# Shaping an antibody interface against a bacterial SH3b domain protein

The target is an SH3b domain-containing protein from Alphaproteobacteria.

Target sequence: MKFWSGVIVLFLIFVGYGREAPPVLFYNLKQEETNVRFGPSNQFPVKFSLKCRRLPVEIKQAHEEWYKIQDSEGEEGWVHKRMVFPGAIVLVTKKIPLTKEKKTSSAVLAHLSKGVLVKLKECHNQLCRVELKIGKKSLTGWVPEKNLWGISAPLP

Starting antibody Fv, numbered sequentially along each chain: VH: EVQLVESGGGLVKPGGSLRLSCAASGFTFSDYYMHWVRQAPGKGLEWVSSINPKGDETYYADSVKGRFTISRDNSGNSLFLQMNSLRVEDTAVYYCARGRTSSYYYGDPAAFANWGQGTLVTVSS VL: QSVLTQTPSASGTPGQRVTISCSGSRSNFEDGFVYWFQQFPGAAPQLLIYRDDKRPSGVPARFSGSKSDTSASLAISGLRSEDEAHYYCAALDISLDTIVFGGGTKVTVL

Co-folded model of the target and the binder:
């Protein structure tokens, strides 16, 4: 009855529409120091330097062999494509607990400080499983998605 | 159903050339990185080459750089590997594999989940 | 190109637990993800583990992956005769922006 009519309408709209929202793309810095330039060539002066390997940056624009990037503070500039890689490392945006289970009331394994980098393993229901190294040990646990910066969209 | 079917393998003398093809179906081919991976008889897997979804960025293992050229035809859902100046050590089964999408992180569950059955290239005098 | 090192062989009797190791650099395992592939004779490789420890649909729960800072492991619990195959790890090579493979481990069921 009603299922059939709703399915037909949604299916036709989906097939005919074809366009999705533009993706939000993040890459990670390859080097311990990355010069960010005013323009897309080595002829442009350095605007600022980012001194953090694996730092996520948003890819805003591409021109030939250069990306226009934006950091978490909103600063923009150009880097050579070779200076970034398509990793899954994201930035913690405020102090948050790392929990053992996919439940916000779960046991706390550690507290993550603002600015810590973590490897994103998966996200479900606005919670993400992340991994980080403390000393010689790796910790894995769950944090709110909203407190992570650098997650590409749409998620796979 | 995702399907990848390689063709173009065969017997060739050292110094010769072959062109491998991979026909893709069951997915939006133009959204994905594509890869060639080879396996010499009795040996392990070796990554050979990769190409981005648009086809304008290509990557090669050092062992094949300058001799092999990867390309794609997105309208024809096909991946290619042009192999020139072939050597005996290029003898292998060549697989095509579907990689990640351009929207990213590594660990995309589609990446390397789908392989063709392979095509045998034999380089012998 | 980075090198992933696997022991060449492992064996066990039916019902036993077998563990396969894969060693590499810190960047192989910290910057990217580990994959495991199962390959039967005459067949293409099949994805067994992705994202270090996730199983694709249809892969039995007796296969599990784990990872440390420079190594990864595949465990097969409750070993069965159909598990006799070659197993390959793979991980990110940041200079190539793609995965590279380990040398493979032949698992024999005694």
């Amino acid at each position: 009855m009603k299922f059939w009519s709703g399915v037909i309408v949604l299916f036709l709209i989906f097939v005919g529409y074809g366009r999705e929202a533009p993706p939000v793309l993040f890459y990670n810095l390859k080097q311990e120091e990355t010069n960010v330039r005013f323009g897309p060539s080595n002829q442009f002066p350095v605007k600022f330097s980012l001194k953090c390997r694996r730092l996520p940056v948003e890819i805003k624009q591409a021109h030939e062999e250069w990306y226009k990037i934006q950091d978490s503070e909103g600063e923009e500039g150009w880097v050579h494509k070779r200076m970034v890689f398509p990793g899954a490392i994201v930035l913690v945006t405020k102090k948050i607990p790392l929990t053992k289970e996919k439940k916000t009331s779960s046991a706390v394994l550690a507290h993550l400080s603002k600015g810590v980098l973590v490897k994103l393993k998966e996200c479900h229901n606005q919670l993400c499983r992340v991994e980080l190294k403390i000393g010689k040990k790796s910790l894995t646990g769950w944090v709110p998605e909203k407190n992570l910066w650098g997650i590409s969209a749409p998620l796979p | 159903e995702v399907q990848l079917v390689e063709s173009g393998g065969g017997l060739v003398k050292p110094g010769g050339s072959l062109r491998l093809s991979c026909a893709a179906s069951g997915f939006t081919f133009s959204d994905y990185y594509m890869h060639w991976v080879r396996q010499a008889p009795g040996k392990g897997l070796e990554w050979v080459s990769s190409i981005n979804p648009k086809g304008d960025e290509t990557y090669y293992a050092d062992s094949v750089k300058g001799r092999f050229t990867i390309s794609r035809d997105n309208s024809g859902n096909s991946l290619f590997l042009q192999m020139n100046s072939l050597r005996v050590e290029d003898t292998a089964v060549y697989y095509c594999a579907r990689g990640r999408t351009s929207s990213y992180y590594y660990g995309d569950p589609a990446a390397f989940a789908n392989w063709g059955q392979g095509t045998l290239v034999t380089v012998s005098s | 190109q980075s090198v992933l090192t696997q022991t060449p062989s492992a064996s066990g009797t039916p019902g036993q637990r077998v563990t396969i190791s894969c060693s590499g650099s810190r960047s192989n395992f910290e910057d990217g993800f580990v994959y495991w592939f199962q390959q039967f004779p005459g067949a293409a490789p099949q994805l067994l583990i992705y994202r270090d420890d996730k199983r694709p649909s249809g892969v039995p729960a007796r296969f599990s992956g784990s990872k440390s800072d420079t190594s990864a492991s595949l465990a097969i619990s409750g070993l069965r005769s159909e598990d006799e195959a070659h197993y390959y790890c793979a991980a990110l090579d940041i200079s190539l922006d793609t995965i590279v493979f380990g040398g493979g481990t032949k698992v024999t069921v005694l």

Every structure and every effect on binding described here comes from computation, not from experiment.

## Contacts across the light-chain loops

The first mutant, light-chain Phe33Gly, removes a CDR-L1 ring that rests against the target's Ala88 and Lys119. The swap is predicted to destabilize the complex, so the starting design remains the incumbent, the best design so far. No reliable pose emerges, probably because glycine offers nothing to replace the ring's packing.

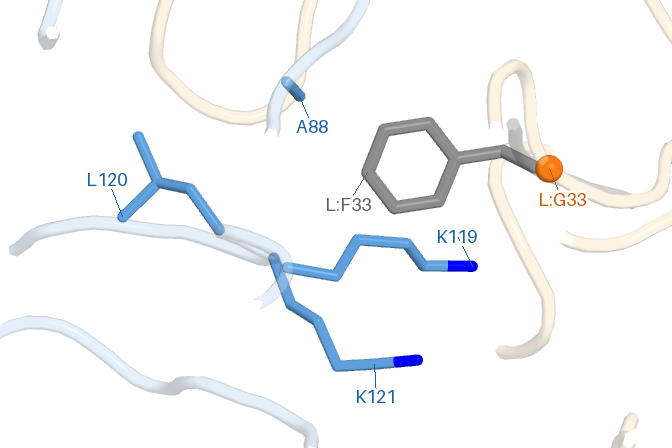
Light-chain Phe33Gly laid onto the earlier pose, with the old side chain gray, the new residue orange, and target Ala88, Lys119, Leu120 and Lys121 blue. The close-ups each come from a single predicted structure, whose polar contacts are dashed; some don't hold up in repeat predictions, and the text doesn't count them.

In CDR-L3, light-chain Ile94Asn changes a residue that lies against the target's Lys30 and Phe85. Predicted binding comes out weaker than for the incumbent. The mutant's placement is uncertain, but a polar amide is plausibly a poor substitute for isoleucine beside an aromatic ring.

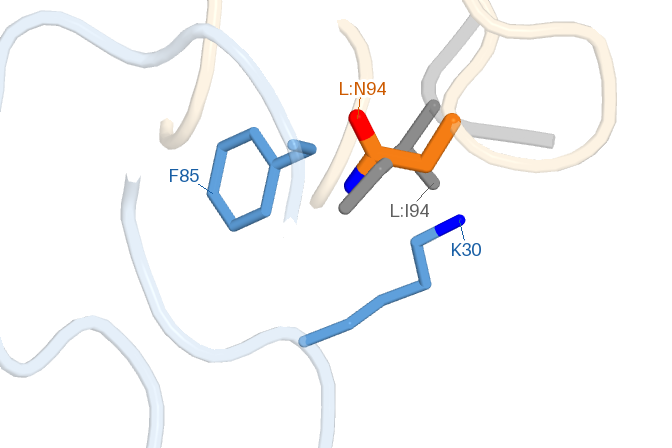
Light-chain Ile94Asn with target Lys30 and Phe85.

Light-chain Asp53Glu lengthens a CDR-L2 side chain that forms a salt bridge with the target's Arg129. The complex is predicted to form less readily, and its geometry is unresolved. Since the charge is preserved, the shorter reach of aspartate may be what suits this spot.

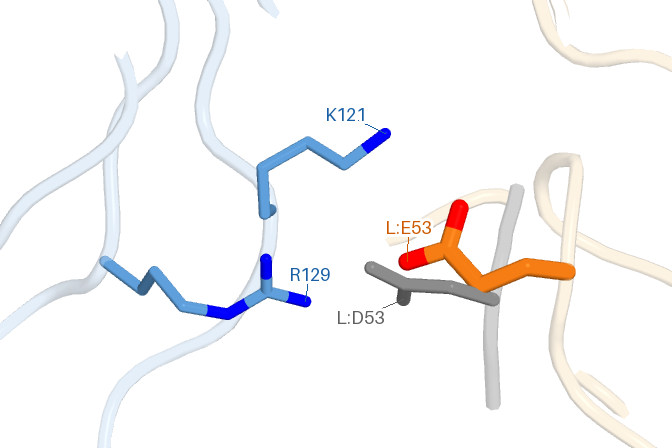
Light-chain Asp53Glu with target Lys121 and Arg129.

Light-chain Gly32Ile adds a branched side chain in CDR-L1, where glycine makes a backbone hydrogen bond to the target's Lys119. As modelled, this mutant binds less favorably than the incumbent. There is no dependable pose to inspect, though isoleucine may need more room than the loop allows.

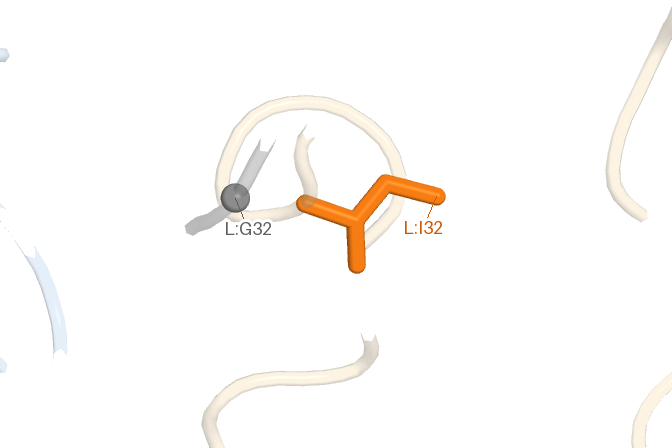
Light-chain Gly32Ile laid onto the earlier pose, with no target residue near enough to draw.

Light-chain Asp97Phe replaces a CDR-L3 acid that only grazes the target's Lys30, Phe85 and Pro86. Binding is expected to decrease relative to the incumbent. The new contacts cannot be assigned, but the ring may crowd the site, and it gives up a negative charge near a lysine.

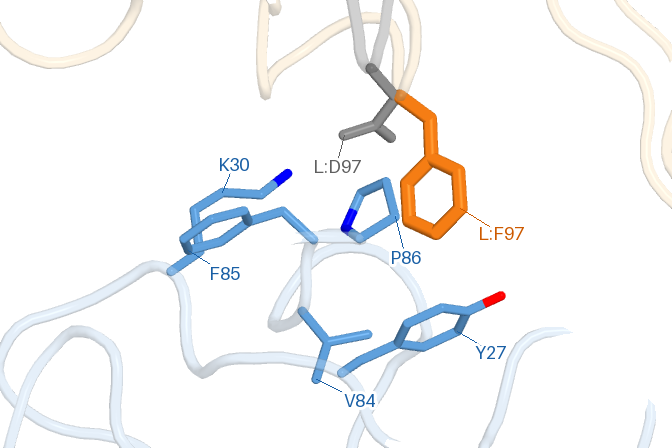
Light-chain Asp97Phe with target Tyr27, Lys30, Val84, Phe85 and Pro86.

Light-chain Gly32Val revisits the glycine whose backbone bonds to the target's Lys119. Predicted binding after this swap is stronger, and the mutant becomes the incumbent.

Valine keeps the hydrogen bond while the pose shifts. Light-chain Asp31 now presses against the target's Arg54 and Ile89, and light-chain Leu92 meets target Pro86. An unfavorable pairing of light-chain Arg26 with target Arg53 disappears, as do the contacts of heavy-chain Arg100 with target Pro86 and heavy-chain Tyr105 with target Ala88. Valine, one carbon smaller than isoleucine, may be just large enough to reseat the loop without crowding it.

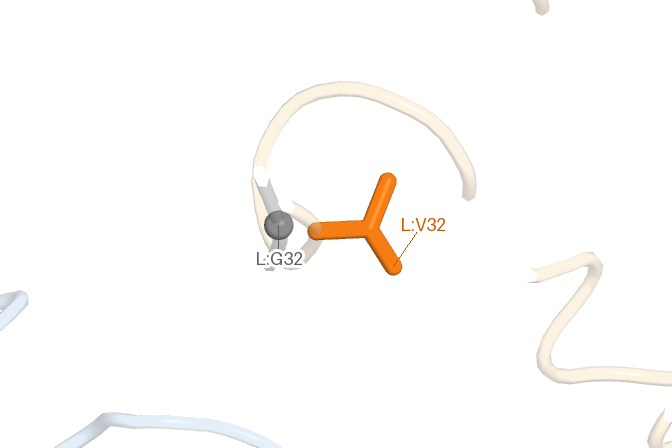
Light-chain Gly32Val, with no target residue near enough to draw.

## Around the target's Phe85 and Pro86

Heavy-chain Tyr106Ser shrinks a CDR-H3 residue that now sits against the target's Ala88 and Ser152. The swap is computed to destabilize the complex. Serine makes a hydrogen bond to the backbone of target Pro86, while light-chain Lys54 loses its packing against target Glu122. The new bond apparently cannot repay the loss of a broad aromatic surface.

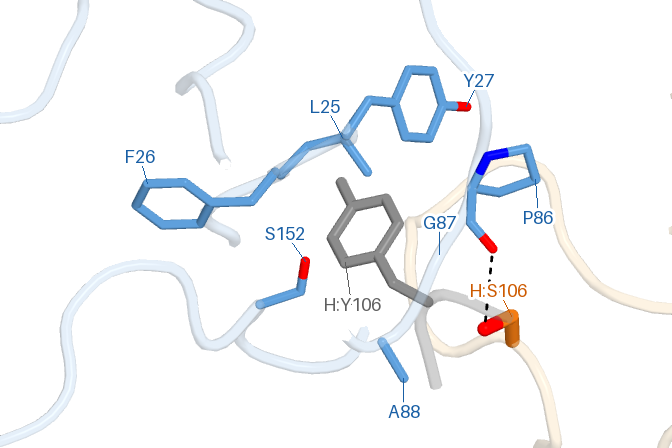
Heavy-chain Tyr106Ser with nearby target residues, including Tyr27, Pro86, Ala88 and Ser152.

Light-chain Asp97Phe comes up again, now in the Val32 background, where the aspartate forms a salt bridge with the target's Lys30. Predicted binding comes out far weaker than for the incumbent, with no trustworthy pose. Having an established salt bridge to lose could explain why the same swap costs more this time.

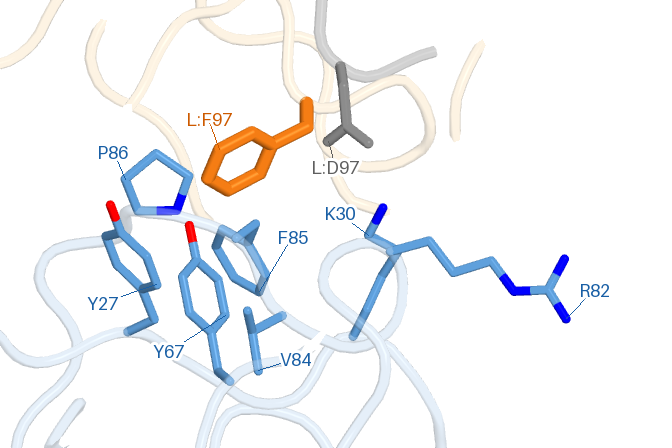
Light-chain Asp97Phe with nearby target residues, including Lys30, Tyr67, Arg82, Phe85 and Pro86.

Light-chain Leu92Tyr puts an aromatic ring in CDR-L3, where leucine touches the target's Phe85 and Pro86. The complex is predicted to form far more readily, and this mutant takes over as the incumbent. Tyrosine retains only the Pro86 contact, so the contacts alone do not explain the gain. Aromatic rings often stack well against proline, which may be the advantage here.

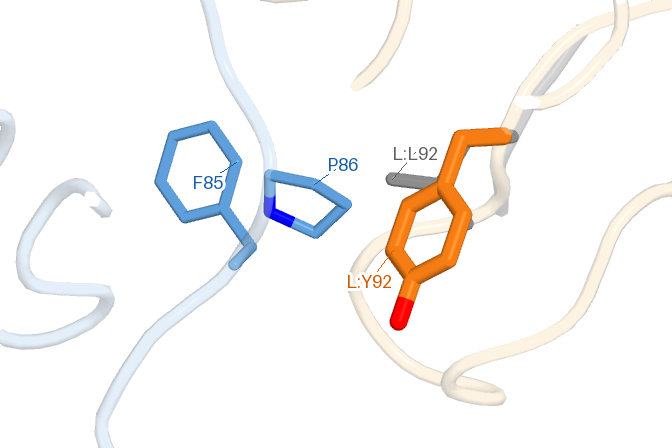
Light-chain Leu92Tyr with target Phe85 and Pro86.

Light-chain Asp31Lys reverses a charge in CDR-L1. The aspartate forms salt bridges with the target's Arg53 and Arg54 and nestles against its Arg54, Phe85 and Ile89. In the modelled complex, the mutant binds far less favorably than the incumbent. The antibody adopts a different pose, with the lysine against target Pro144. Repulsion from the arginine pair probably drives it out of its former position.

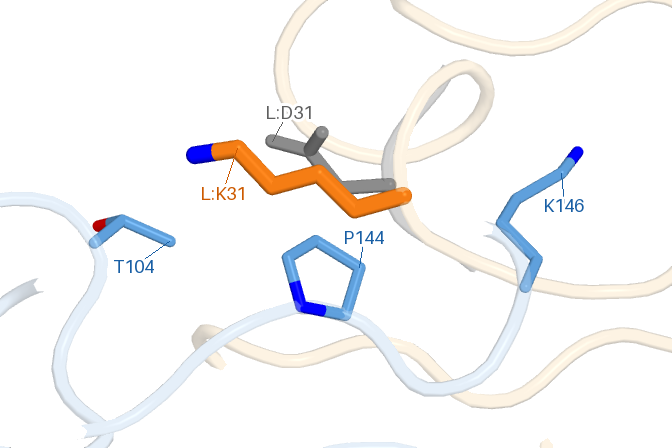
Light-chain Asp31Lys, with the old binder laid onto the new pose beside target Thr104, Pro144 and Lys146.

Light-chain Tyr92Ala cuts the ring on the target's Pro86 down to a methyl group. Binding is expected to fall sharply relative to the incumbent. Alanine still touches the proline, but the pose shifts. Heavy-chain Tyr106 leaves target Tyr27 and Pro86, and light-chain Phe33 leaves target Lys121, although light-chain Glu30 gains a salt bridge with target Lys133. With tyrosine ahead of both leucine and alanine, a large ring here seems to support the surrounding packing.

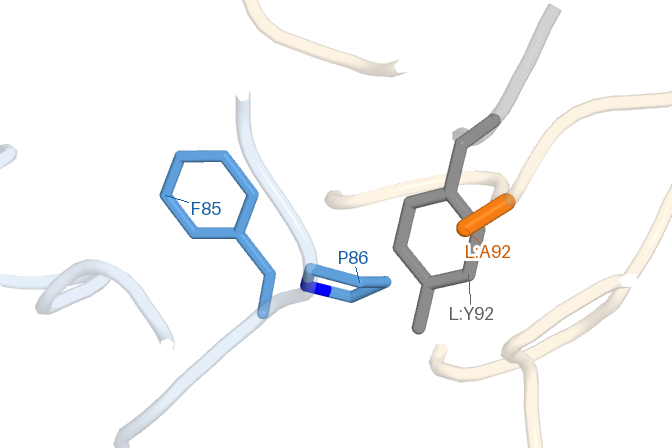
Light-chain Tyr92Ala with target Phe85 and Pro86.

## CDR-L2 and the edges of the interface

Light-chain Lys54Leu changes a CDR-L2 residue that both leans on the target's Glu122 and forms a salt bridge with it. Predicted binding after the swap is stronger, making this the new incumbent. Leucine keeps the packing without the charge. Meanwhile, light-chain Asp53 gains a salt bridge with target Lys121, and light-chain Glu30 gains a backbone hydrogen bond to target Lys119. Removing a positive charge near the target's Lys121 and Arg129 may be worth more than the lost ion pair.

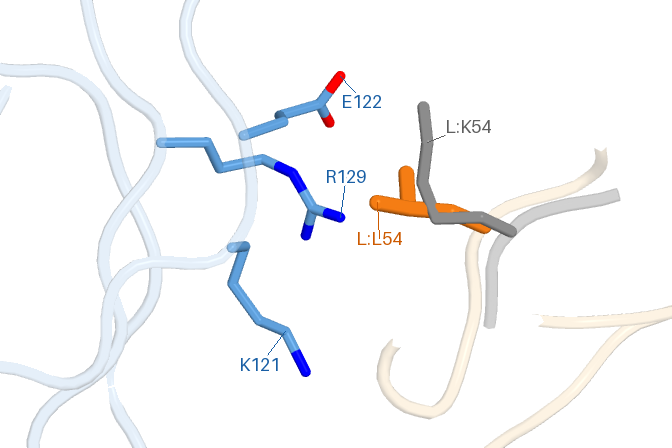
Light-chain Lys54Leu with target Lys121, Glu122 and Arg129.

Light-chain Thr98Ser trims a CDR-L3 residue that has no lasting contact with the target. The swap leaves the predicted stability of the complex about unchanged, and the incumbent stays. Serine makes no consistent contact either, which suggests that the missing methyl group matters little.

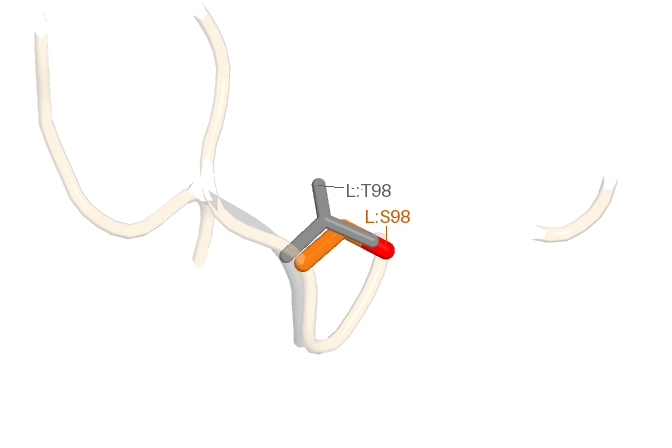
Light-chain Thr98Ser, with no target residue near enough to draw.

Heavy-chain Gly107Asp adds an acid in CDR-H3, where glycine just brushes the target's Pro86. Computed binding comes out weaker than for the incumbent. Aspartate makes only glancing contact with target Cys123, and the bridge between light-chain Asp53 and target Lys121 is lost. A charge without a partner may unsettle the fit.

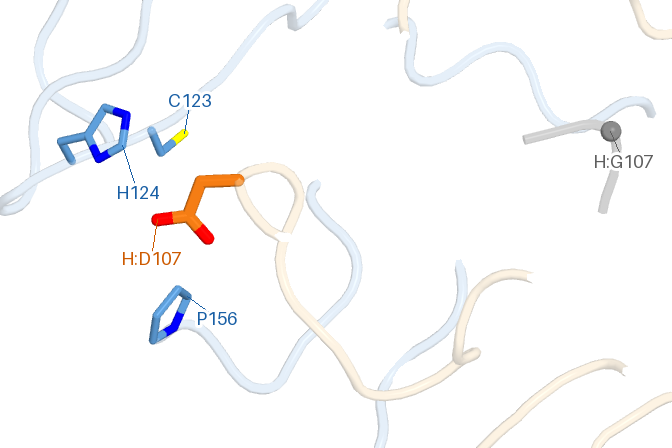
Heavy-chain Gly107Asp, with the old binder laid onto the new pose beside target Cys123, His124 and Pro156.

Heavy-chain Gly107Ile places a hydrophobic side chain at that same position on the fringe of target Pro86. The complex is predicted to form about as readily as before, so the glycine is kept. Isoleucine skims the target's Pro86 and Ser152, while heavy-chain Ser103 loses contact with target Pro154. Bulk seems tolerable here, pointing to charge or polarity as aspartate's problem.

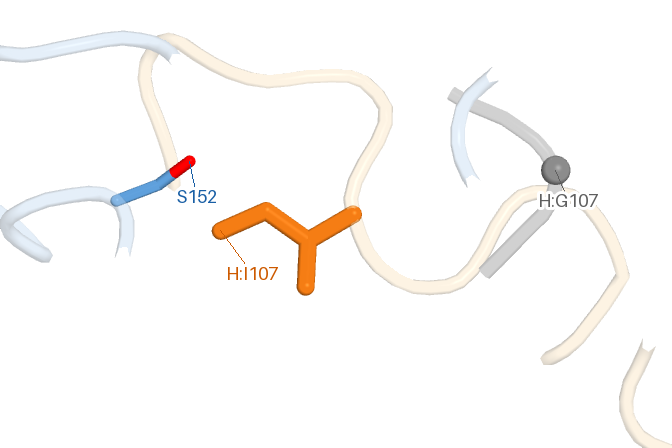
Heavy-chain Gly107Ile, with the old binder laid onto the new pose beside target Ser152.

## The whole interface

The best design carries light-chain Gly32Val, Lys54Leu and Leu92Tyr, and is predicted to bind far better than the starting antibody.

Final sequence: VH: EVQLVESGGGLVKPGGSLRLSCAASGFTFSDYYMHWVRQAPGKGLEWVSSINPKGDETYYADSVKGRFTISRDNSGNSLFLQMNSLRVEDTAVYYCARGRTSSYYYGDPAAFANWGQGTLVTVSS VL: QSVLTQTPSASGTPGQRVTISCSGSRSNFEDVFVYWFQQFPGAAPQLLIYRDDLRPSGVPARFSGSKSDTSASLAISGLRSEDEAHYYCAAYDISLDTIVFGGGTKVTVL

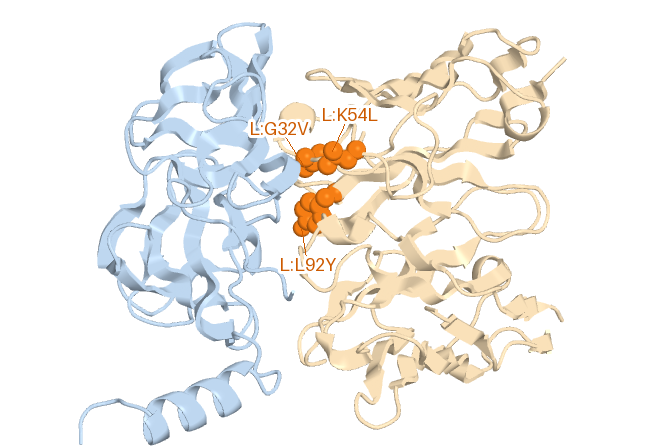
The final complex, with the target pale blue, the binder pale orange and the side chains that differ from the start as orange spheres.

The predictions favor a binder that meets this target's basic surface with acids. Light-chain Asp31 pairs with target Arg53 and Arg54, light-chain Asp53 with target Lys121 and Arg129, and light-chain Asp97 with target Lys30. Light-chain Glu30, Asp52 and Asp69 and heavy-chain Glu57 add further modelled salt bridges, though no swap tests them.

They also favor substantial side chains for packing: light-chain Tyr92 on target Pro86, light-chain Phe33 on target Ala88, Lys119 and Lys121, light-chain Ile94 on target Lys30 and Phe85, and tyrosine over serine at heavy-chain 106. Light-chain 32 does best with valine among the residues tried, and light-chain 54 prefers leucine to lysine.

The changes to avoid, by these predictions, are shrinking those aromatic residues, putting an acid at heavy-chain 107 and, in the light chain, reversing the charge at 31, enlarging 32 to isoleucine, lengthening the acid at 53, making 94 polar or trading the acid at 97 for a ring.